Antibody variants against a bacterial DUF3791 domain-containing protein

The target is a bacterial DUF3791 domain-containing protein.

Target sequence: MSVLSFKTFCIENYAEHCDKNSCDVYELFASSGLLKHLQDDYGDLHGMGKEFLMDYFDKWLSGGAK

Starting antibody Fv: VH: EVQLVQSGAEVKKPGESLKISCKGSGYTFTSYIIGWVRQMPGKGLEWMGIIFAAQDYARYSPSFQGQVTISADKSISTAYLQWSSLKASDTAMYYCARIPLLPTPKDTTIYWGQGTLVTVSS VL: QSVLTQPPSVSGAPGQRVTISCTGSSSNIGGGFSVHWYQQLPGTAPKLLIYGNNNRPSGVPDRFSGSKSGTSASLAITGLQSEDEADYYCQSFDSSLTAYVFGGGTKLTVL

Predicted complex (target, then binder):
């Protein structure tokens, strides 16, 4: 899986997770620095399960996971 | 019940430093974004930048990058806008705004502070 | 100047309909990013008028409506009243700037 495909996967699945459209999630990931985090830490993150990642993003955005 | 209360008006000289504040109440401070907006006299609104209070992570609009510092102290639910050296062109009204992370029918409202007038003159 | 382009002014008589346009590009409105509208009465802080292209917050009259098509958005005000005299701003997100952007503002005059 490429870094681009991983970012798309994260955005689309988080949009489904929150019941939001993917443009709103992209806006949030980009402006919060989470999109850069996905790029920078791809090696550690891309092997994680979907459910782990969704919970990880919830915590990351609320300040619980860095 | 949500309130954003900004610090009082400032009269400054060029070259002086300044830090203005925006205190939030009636909500969980770390669950929201605080943005700063400039309005120069007789001009429109300009986004300066935003801060994710939970992470103490600020993001600046390109024209304000390196011109100001946005910060937060979550222990007192307060965001800050700061200049190291004011210019006369910094004379403006400055608003803070509370922005939801993702808009919902229950949490759609952007709340604005009352504004802080900063006057920089020699 | 402004990433989003608005007419500098519009006018209308009481009871009439006016529209305010907001023209962007593929990196903002045209990219699928939502448009929000703010009303600023003289001497006051801005107030959210429309969010998510076409939704009204509680307390905003239904004579205010928003729409979006392609790279542009529009605010419509029907049944124009004297208290509607204000400045109106559109806002969106721009992906190339990774920043929120305002339109230049439109002064509405009620004749």
């Amino acid at each position: 899986m490429s870094v681009l495909s991983f970012k798309t996967f994260c955005i689309e699945n988080y949009a489904e997770h929150c019941d939001k459209n993917s443009c709103d999630v992209y806006e949030l990931f980009a402006s919060s620095g989470l999109l850069k985090h996905l790029q920078d830490d791809y090696g550690d993150l891309h092997g994680m399960g979907k459910e782990f990642l969704m919970d990880y993003f919830d915590k990351w955005l609320s300040g619980g996971a860095k | 019940e949500v309130q954003l209360v900004q610090s009082g008006a400032e009269v400054k000289k060029p070259g002086e430093s300044l830090k203005i504040s925006c205190k939030g109440s009636g909500y969980t401070f770390t669950s929201y974004i605080i943005g700063w907006v400039r309005q120069m006299p007789g001009k429109g609104l300009e986004w300066m930048g935003i801060i994710f209070a939970a992470q103490d992570y600020a993001r600046y609009s390109p024209s304000f990058q390196g011109q100001v510092t946005i910060s937060a102290d979550k222990s007192i639910s307060t965001a800050y806008l700061q200049w190291s050296s004011l210019k006369a062109s910094d004379t403006a009204m400055y608003y803070c705004a509370r922005i939801p992370l993702l808009p919902t029918p229950k949490d759609t409202t952007i709340y604005w502070g009352q504004g802080t007038l900063v006057t920089v003159s020699s | 100047q402004s990433v989003l382009t608005q007419p500098p002014s519009v006018s209308g008589a009481p009871g009439q309909r006016v529209t305010i346009s907001c023209t962007g590009s593929s990196s903002n409105i045209g990219g699928g990013f939502s448009v929000h509208w703010y009303q600023q009465l003289p001497g006051t802080a801005p107030k959210l008028l429309i969010y998510g292209n076409n939704n009204r917050p509680s307390g905003v009259p239904d004579r205010f409506s928003g729409s979006k098509s392609g790279t542009s958005a529009s605010l419509a005000i029907t049944g124009l009243q004297s208290e509607d005299e204000a400045d109106y701003y559109c806002q969106s997100f721009d992906s190339s700037l990774t920043a929120y952007v305002f339109g230049g503002g439109t002064k509405l005059t009620v004749l």

Nothing here is measured in the laboratory: the structures and all effects on binding are a model's predictions.

Trial 1 is L:T98D, in CDR-L3. (H: and L: mark the binder's heavy and light chains, target residues have no prefix, and numbering is sequential along each chain.) L:Thr98 rests against Ala30 on a target helix. The mutation is expected to hurt badly and is dropped. The variant cannot be placed on the target with confidence, so its contacts are unknown. One plausible cost is that a small nonpolar alanine offers nothing to a charged aspartate.

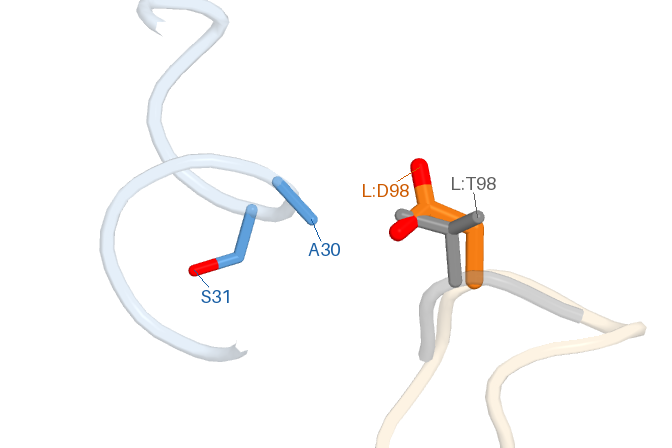
L:T98D near Ala30 and Ser31, overlaid on the earlier design's pose, with the old side chain gray, the new one orange and target residues blue. Only one of the repeated predictions is pictured each time, with dashes for its possible hydrogen bonds; the text goes by what most predictions agree on, which may be fewer bonds.

Trial 2 is L:G31I, in CDR-L1, where the glycine only grazes Cys23. The modelled interface is about as good as before, and the mutation is not kept. Isoleucine also just brushes Cys23, so its added bulk apparently finds no surface to cover.

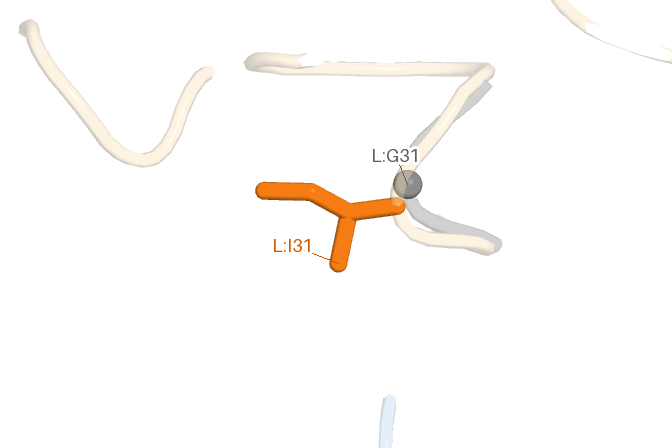
L:G31I, with no target residue close enough to be drawn.

Trial 3, H:Y57F, removes the hydroxyl from a CDR-H2 tyrosine lying against Ser32 and Gly33, where the helix gives way to a loop. This is expected to make little difference, and tyrosine stays. Phenylalanine covers the same residues, which suggests that the ring makes the contact and the hydroxyl is dispensable.

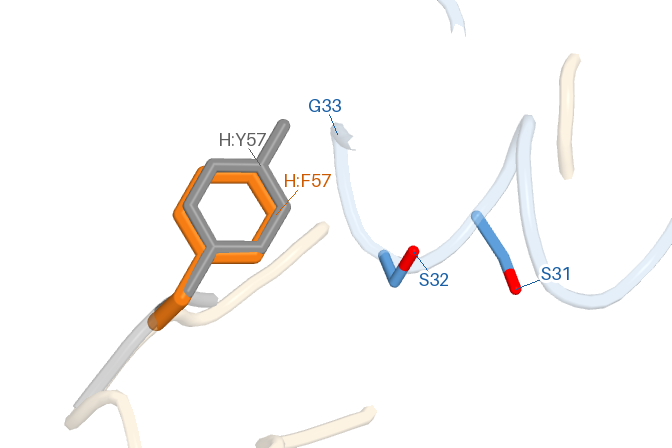
H:Y57F beside target Ser31, Ser32 and Gly33.

Trial 4 is L:F93K. In CDR-L3, L:Phe93 packs against the helix residues Tyr26 and Glu27. The mutation is predicted to destabilize the complex, so the starting design remains the best design so far. No reliable pose emerges for the variant. Lysine could in principle pair with Glu27, but any such attraction probably fails to repay the loss of aromatic packing.

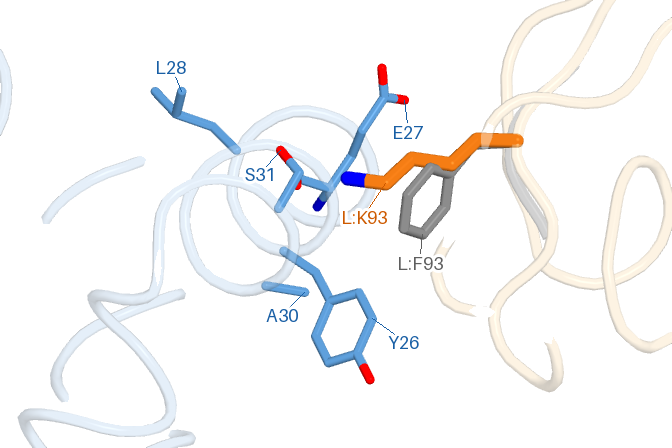
L:F93K overlaid on the earlier design's pose, near target Tyr26, Glu27 and Ala30.

Trial 5 is H:P103F, in CDR-H3. The backbone of H:Pro103 forms a hydrogen bond with Lys20 in a target loop. The modelled interface improves greatly, and this variant becomes the best design so far. H:Phe103 keeps the backbone bond and adds no steady contact of its own, while nearby H:Leu101 gains packing against Leu61. The benefit may therefore be indirect. Proline restricts the backbone, and replacing it could let the loop settle better, although the contacts alone do not explain so large a gain.

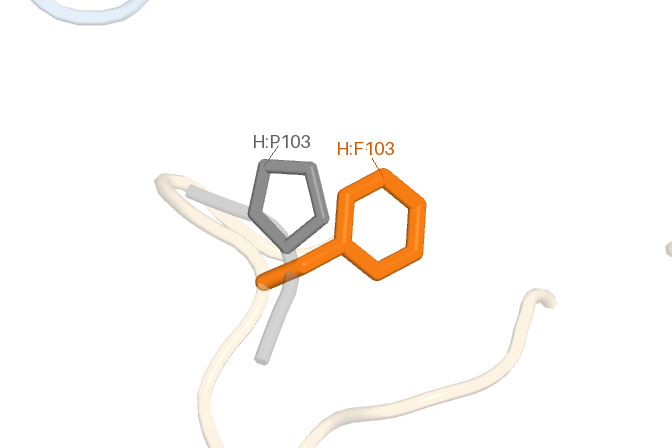
H:P103F, with no target residue near enough to be shown.

Trial 6 adds L:N55Q to the design carrying H:P103F. This CDR-L2 asparagine has no lasting contact with the target. Predicted stability is essentially unchanged, and the mutation is left out. Glutamine makes no lasting contact either, so a slightly longer amide seems still to be out of reach.

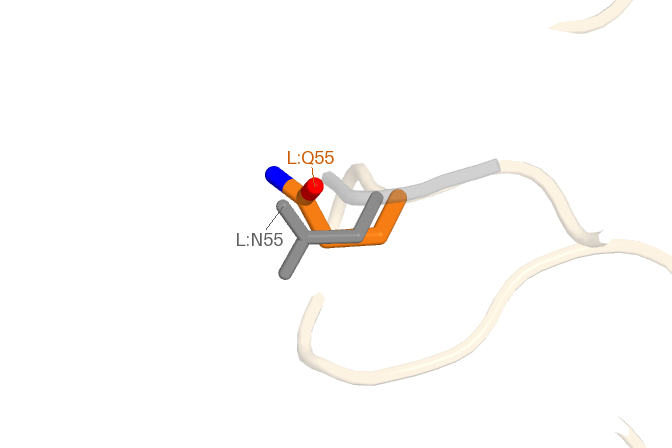
L:N55Q, with no target residue within drawing range.

Trial 7 returns to L:F93K, now alongside H:P103F. The ring of L:Phe93 again lies against Tyr26 and Glu27. The mutation is predicted to destabilize the complex severely and is discarded. Once more the variant has no trustworthy pose. A loss in both backgrounds strengthens the inference that this site needs packing that a flexible, charged side chain cannot supply.

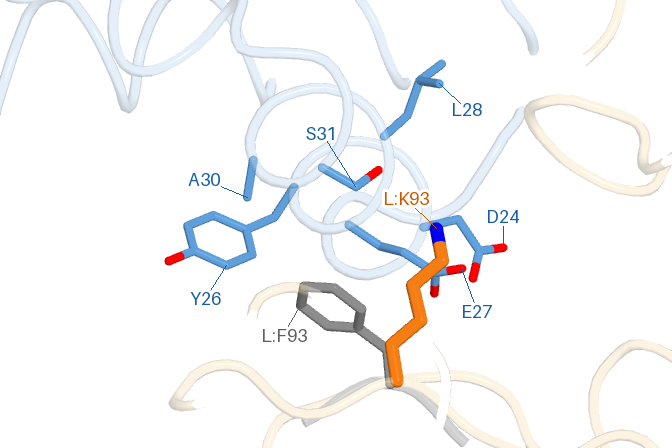
L:F93K overlaid on the earlier design's pose, with target residues including Asp24, Tyr26 and Glu27.

Trial 8 is L:Y100K, also in CDR-L3. In the best design so far, L:Tyr100 packs against Glu27. The mutation is expected to help and is carried forward. L:Lys100 forms a salt bridge with Glu27, while L:Phe33 loses its contact with that residue. Pairing the carboxylate with a positive charge is probably worth more than the packing given up. Compare L:Phe93, which borders the same glutamate: being near an acid is not enough to make a position suit lysine.

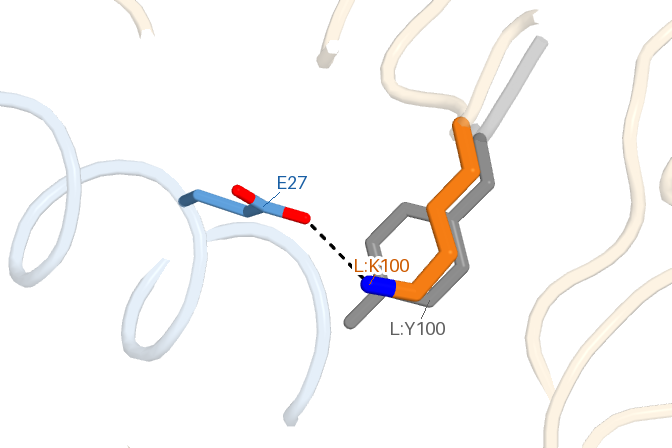
L:Y100K beside target Glu27.

Trial 9 makes L:G32I on the H:P103F + L:Y100K design. This CDR-L1 glycine lightly touches Asn21 and Cys23. The modelled interface deteriorates sharply, and glycine is retained. Isoleucine packs against Cys23 and Tyr26, but L:Phe33 trades Cys23 for Glu27, L:Phe93 loses Tyr26, and H:Arg59 loses a hydrogen bond to the Ala30 backbone. The branched side chain appears to crowd the aromatic rings off their sites. A new contact can cost more in its surroundings than it contributes.

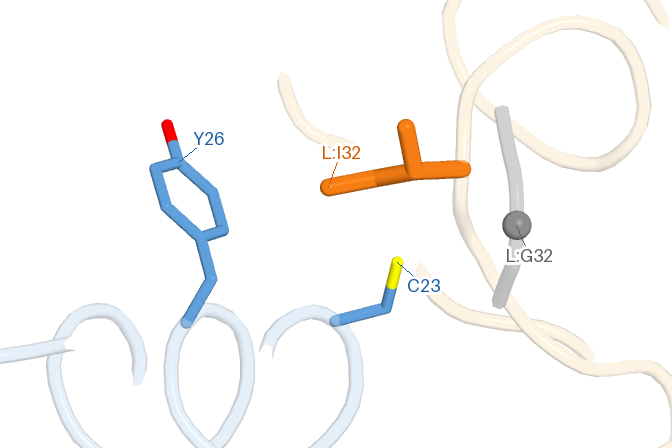
L:G32I beside target Cys23 and Tyr26.

Trial 10 is H:T30Q, at a CDR-H1 threonine that just reaches Ser62. It is expected neither to help nor to hurt, and is not adopted. Glutamine's contact with Ser62 is equally marginal, as one might expect at the rim of an interface.

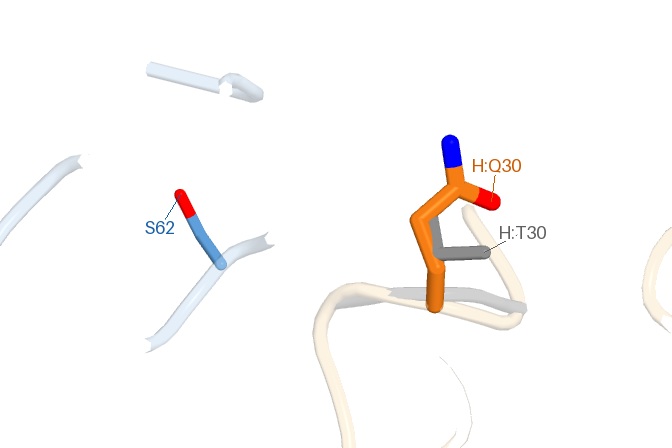
H:T30Q near target Ser62.

Trial 11 is L:S34N. In CDR-L1, L:Ser34 forms a hydrogen bond with Asp24 near the start of the helix. The mutation is predicted to destabilize the complex strongly, so serine stays. Asparagine still bonds to Asp24, and the contacts do not account for the loss. Perhaps the larger amide fits poorly in a space suited to a hydroxyl.

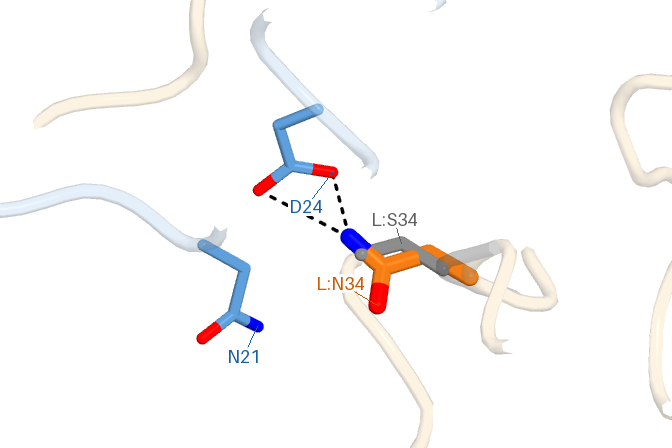
L:S34N with target Asn21 and Asp24.

Trial 12 is H:L102I. This CDR-H3 leucine nestles among Cys18, Lys20, Asp24 and Leu28. The swap is expected to hurt and is set aside. Isoleucine holds on to Lys20 and Leu28 but loses Cys18 and Asp24. Since the two side chains are isomers, shape is the likely cause: leucine branches farther from the backbone and seems to fill this patch more completely.

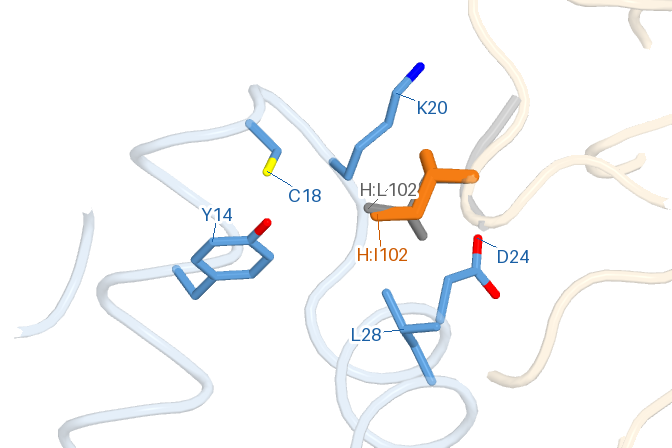
H:L102I among target Tyr14, Cys18, Lys20, Asp24 and Leu28.

Trial 13 is H:F52T, in CDR-H2, where the phenylalanine covers Leu28, Ser31 and Ser32. The modelled interface comes out about level, and the mutation is not taken up. Threonine retains only Ser32. However, H:Ile50 and H:Tyr57 now meet Ser31, and the backbone of L:Gly32 bonds to Asn21, while H:Arg59 and L:Thr98 both lose Ala30. These gains and losses seem to cancel.

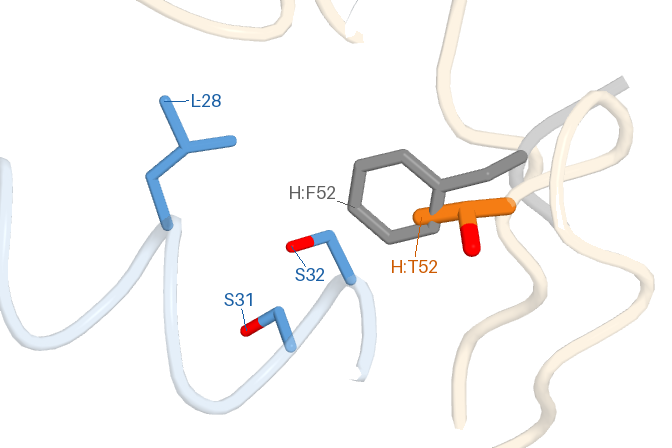
H:F52T facing target Leu28, Ser31 and Ser32.

Trial 14, H:F52Y, adds a hydroxyl to that same ring over Leu28, Ser31 and Ser32. The complex is predicted to be about as stable as before, and phenylalanine remains. Tyrosine also keeps only Ser32, with H:Ile33, H:Ile50 and H:Tyr57 picking up Ser31. H:Arg59 and L:Thr98 again lose Ala30, and H:Leu102 loses Cys18. Both a smaller and a larger residue are thus tolerated, probably because neighbors can share the work of covering the helix.

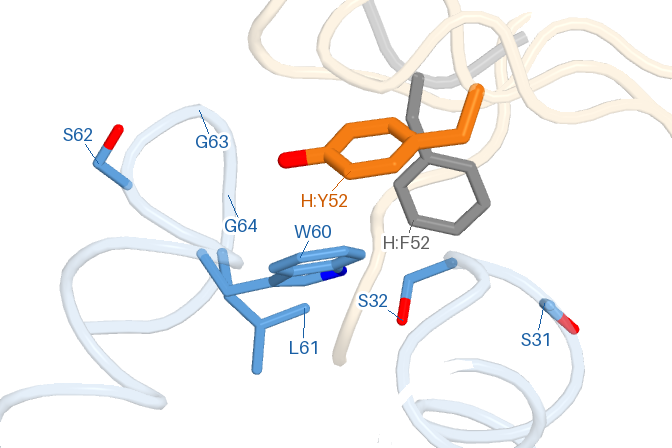
H:F52Y with target Ser31, Ser32 and the stretch from Trp60 to Gly64.

Trial 15 is L:F33I. This CDR-L1 phenylalanine sits against Cys23 and Tyr26. The modelled interface deteriorates, and the mutation is rejected. Isoleucine only skims Cys23, Tyr26 and Glu27. L:Ser95 gains contact with Tyr26, but L:Phe93 loses it, and H:Arg59 loses its bond to Ala30. Being hydrophobic is apparently insufficient here without the reach and flat face of the ring.

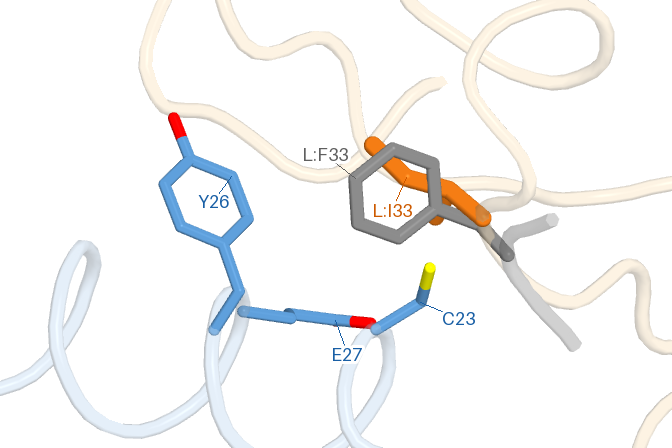
L:F33I beside target Cys23, Tyr26 and Glu27.

Trial 16 is H:I33F, in CDR-H1, where the isoleucine has no persistent contact with the target. The mutation is predicted to stabilize the complex and is kept. H:Phe33 reaches Leu28, Ser31 and Ser32. H:Phe52 gives up Leu28 and Ser31 and gains Leu61, H:Tyr57 gains Ser31, and H:Gln55 adds a hydrogen bond to the Ala65 backbone. The larger ring probably fills a gap over the helix and lets its neighbors engage more of the target. The bond from H:Arg59 to Ala30 is lost here too. Since it disappears in better, worse and neutral variants alike, it is unlikely to decide the outcome.

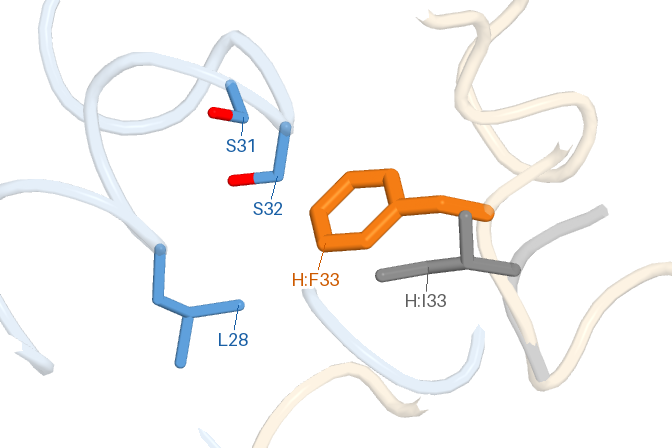
H:I33F facing target Leu28, Ser31 and Ser32.

The best design overall is H:I33F + H:P103F + L:Y100K. Its interface is modelled with confidence, and the complex is predicted to be far more stable than that of the starting design.

Final sequence: VH: EVQLVQSGAEVKKPGESLKISCKGSGYTFTSYFIGWVRQMPGKGLEWMGIIFAAQDYARYSPSFQGQVTISADKSISTAYLQWSSLKASDTAMYYCARIPLLFTPKDTTIYWGQGTLVTVSS VL: QSVLTQPPSVSGAPGQRVTISCTGSSSNIGGGFSVHWYQQLPGTAPKLLIYGNNNRPSGVPDRFSGSKSGTSASLAITGLQSEDEADYYCQSFDSSLTAKVFGGGTKLTVL

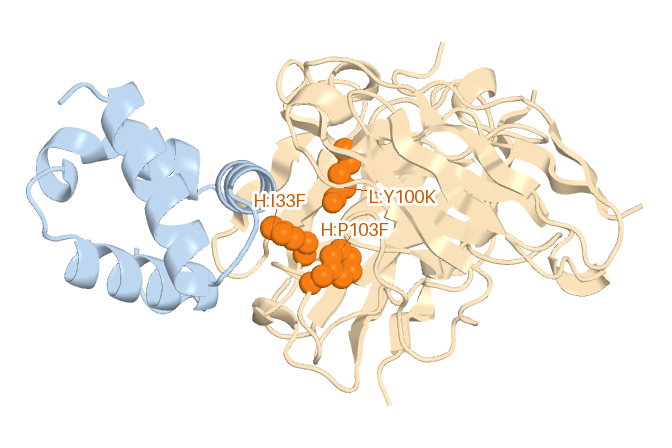
The whole final complex, with the target pale blue, the binder pale orange and the side chains that differ from the start as orange spheres.

Against this target, the predictions favor a binder that covers the helical surface from Cys23 to Ser32 with well-fitted nonpolar side chains. On the light chain, that means aromatic rings at L:Phe33 and L:Phe93, around Tyr26. On the heavy chain, it means the ring of H:Phe33 over Leu28, Ser31 and Ser32, and the particular shape of H:Leu102 among Cys18, Lys20, Asp24 and Leu28. H:Phe103 is strongly preferred to proline, with its backbone still bonded to Lys20. The target's acidic residues are best met by specific partners, the long, positive L:Lys100 for Glu27 and the small hydroxyl of L:Ser34 for Asp24. H:Leu101 and H:Gln55 also make contacts, though no trial varies them.

The predictions leave some freedom at H:Phe52 and H:Tyr57, and show no gain from the mutations tried at L:Gly31, L:Asn55 and H:Thr30, which have little or no contact with the target. They advise against bulk at L:Gly32, asparagine in place of L:Ser34, isoleucine in place of L:Phe33 or H:Leu102, a positive charge at L:Phe93, and a negative charge at L:Thr98 beside Ala30.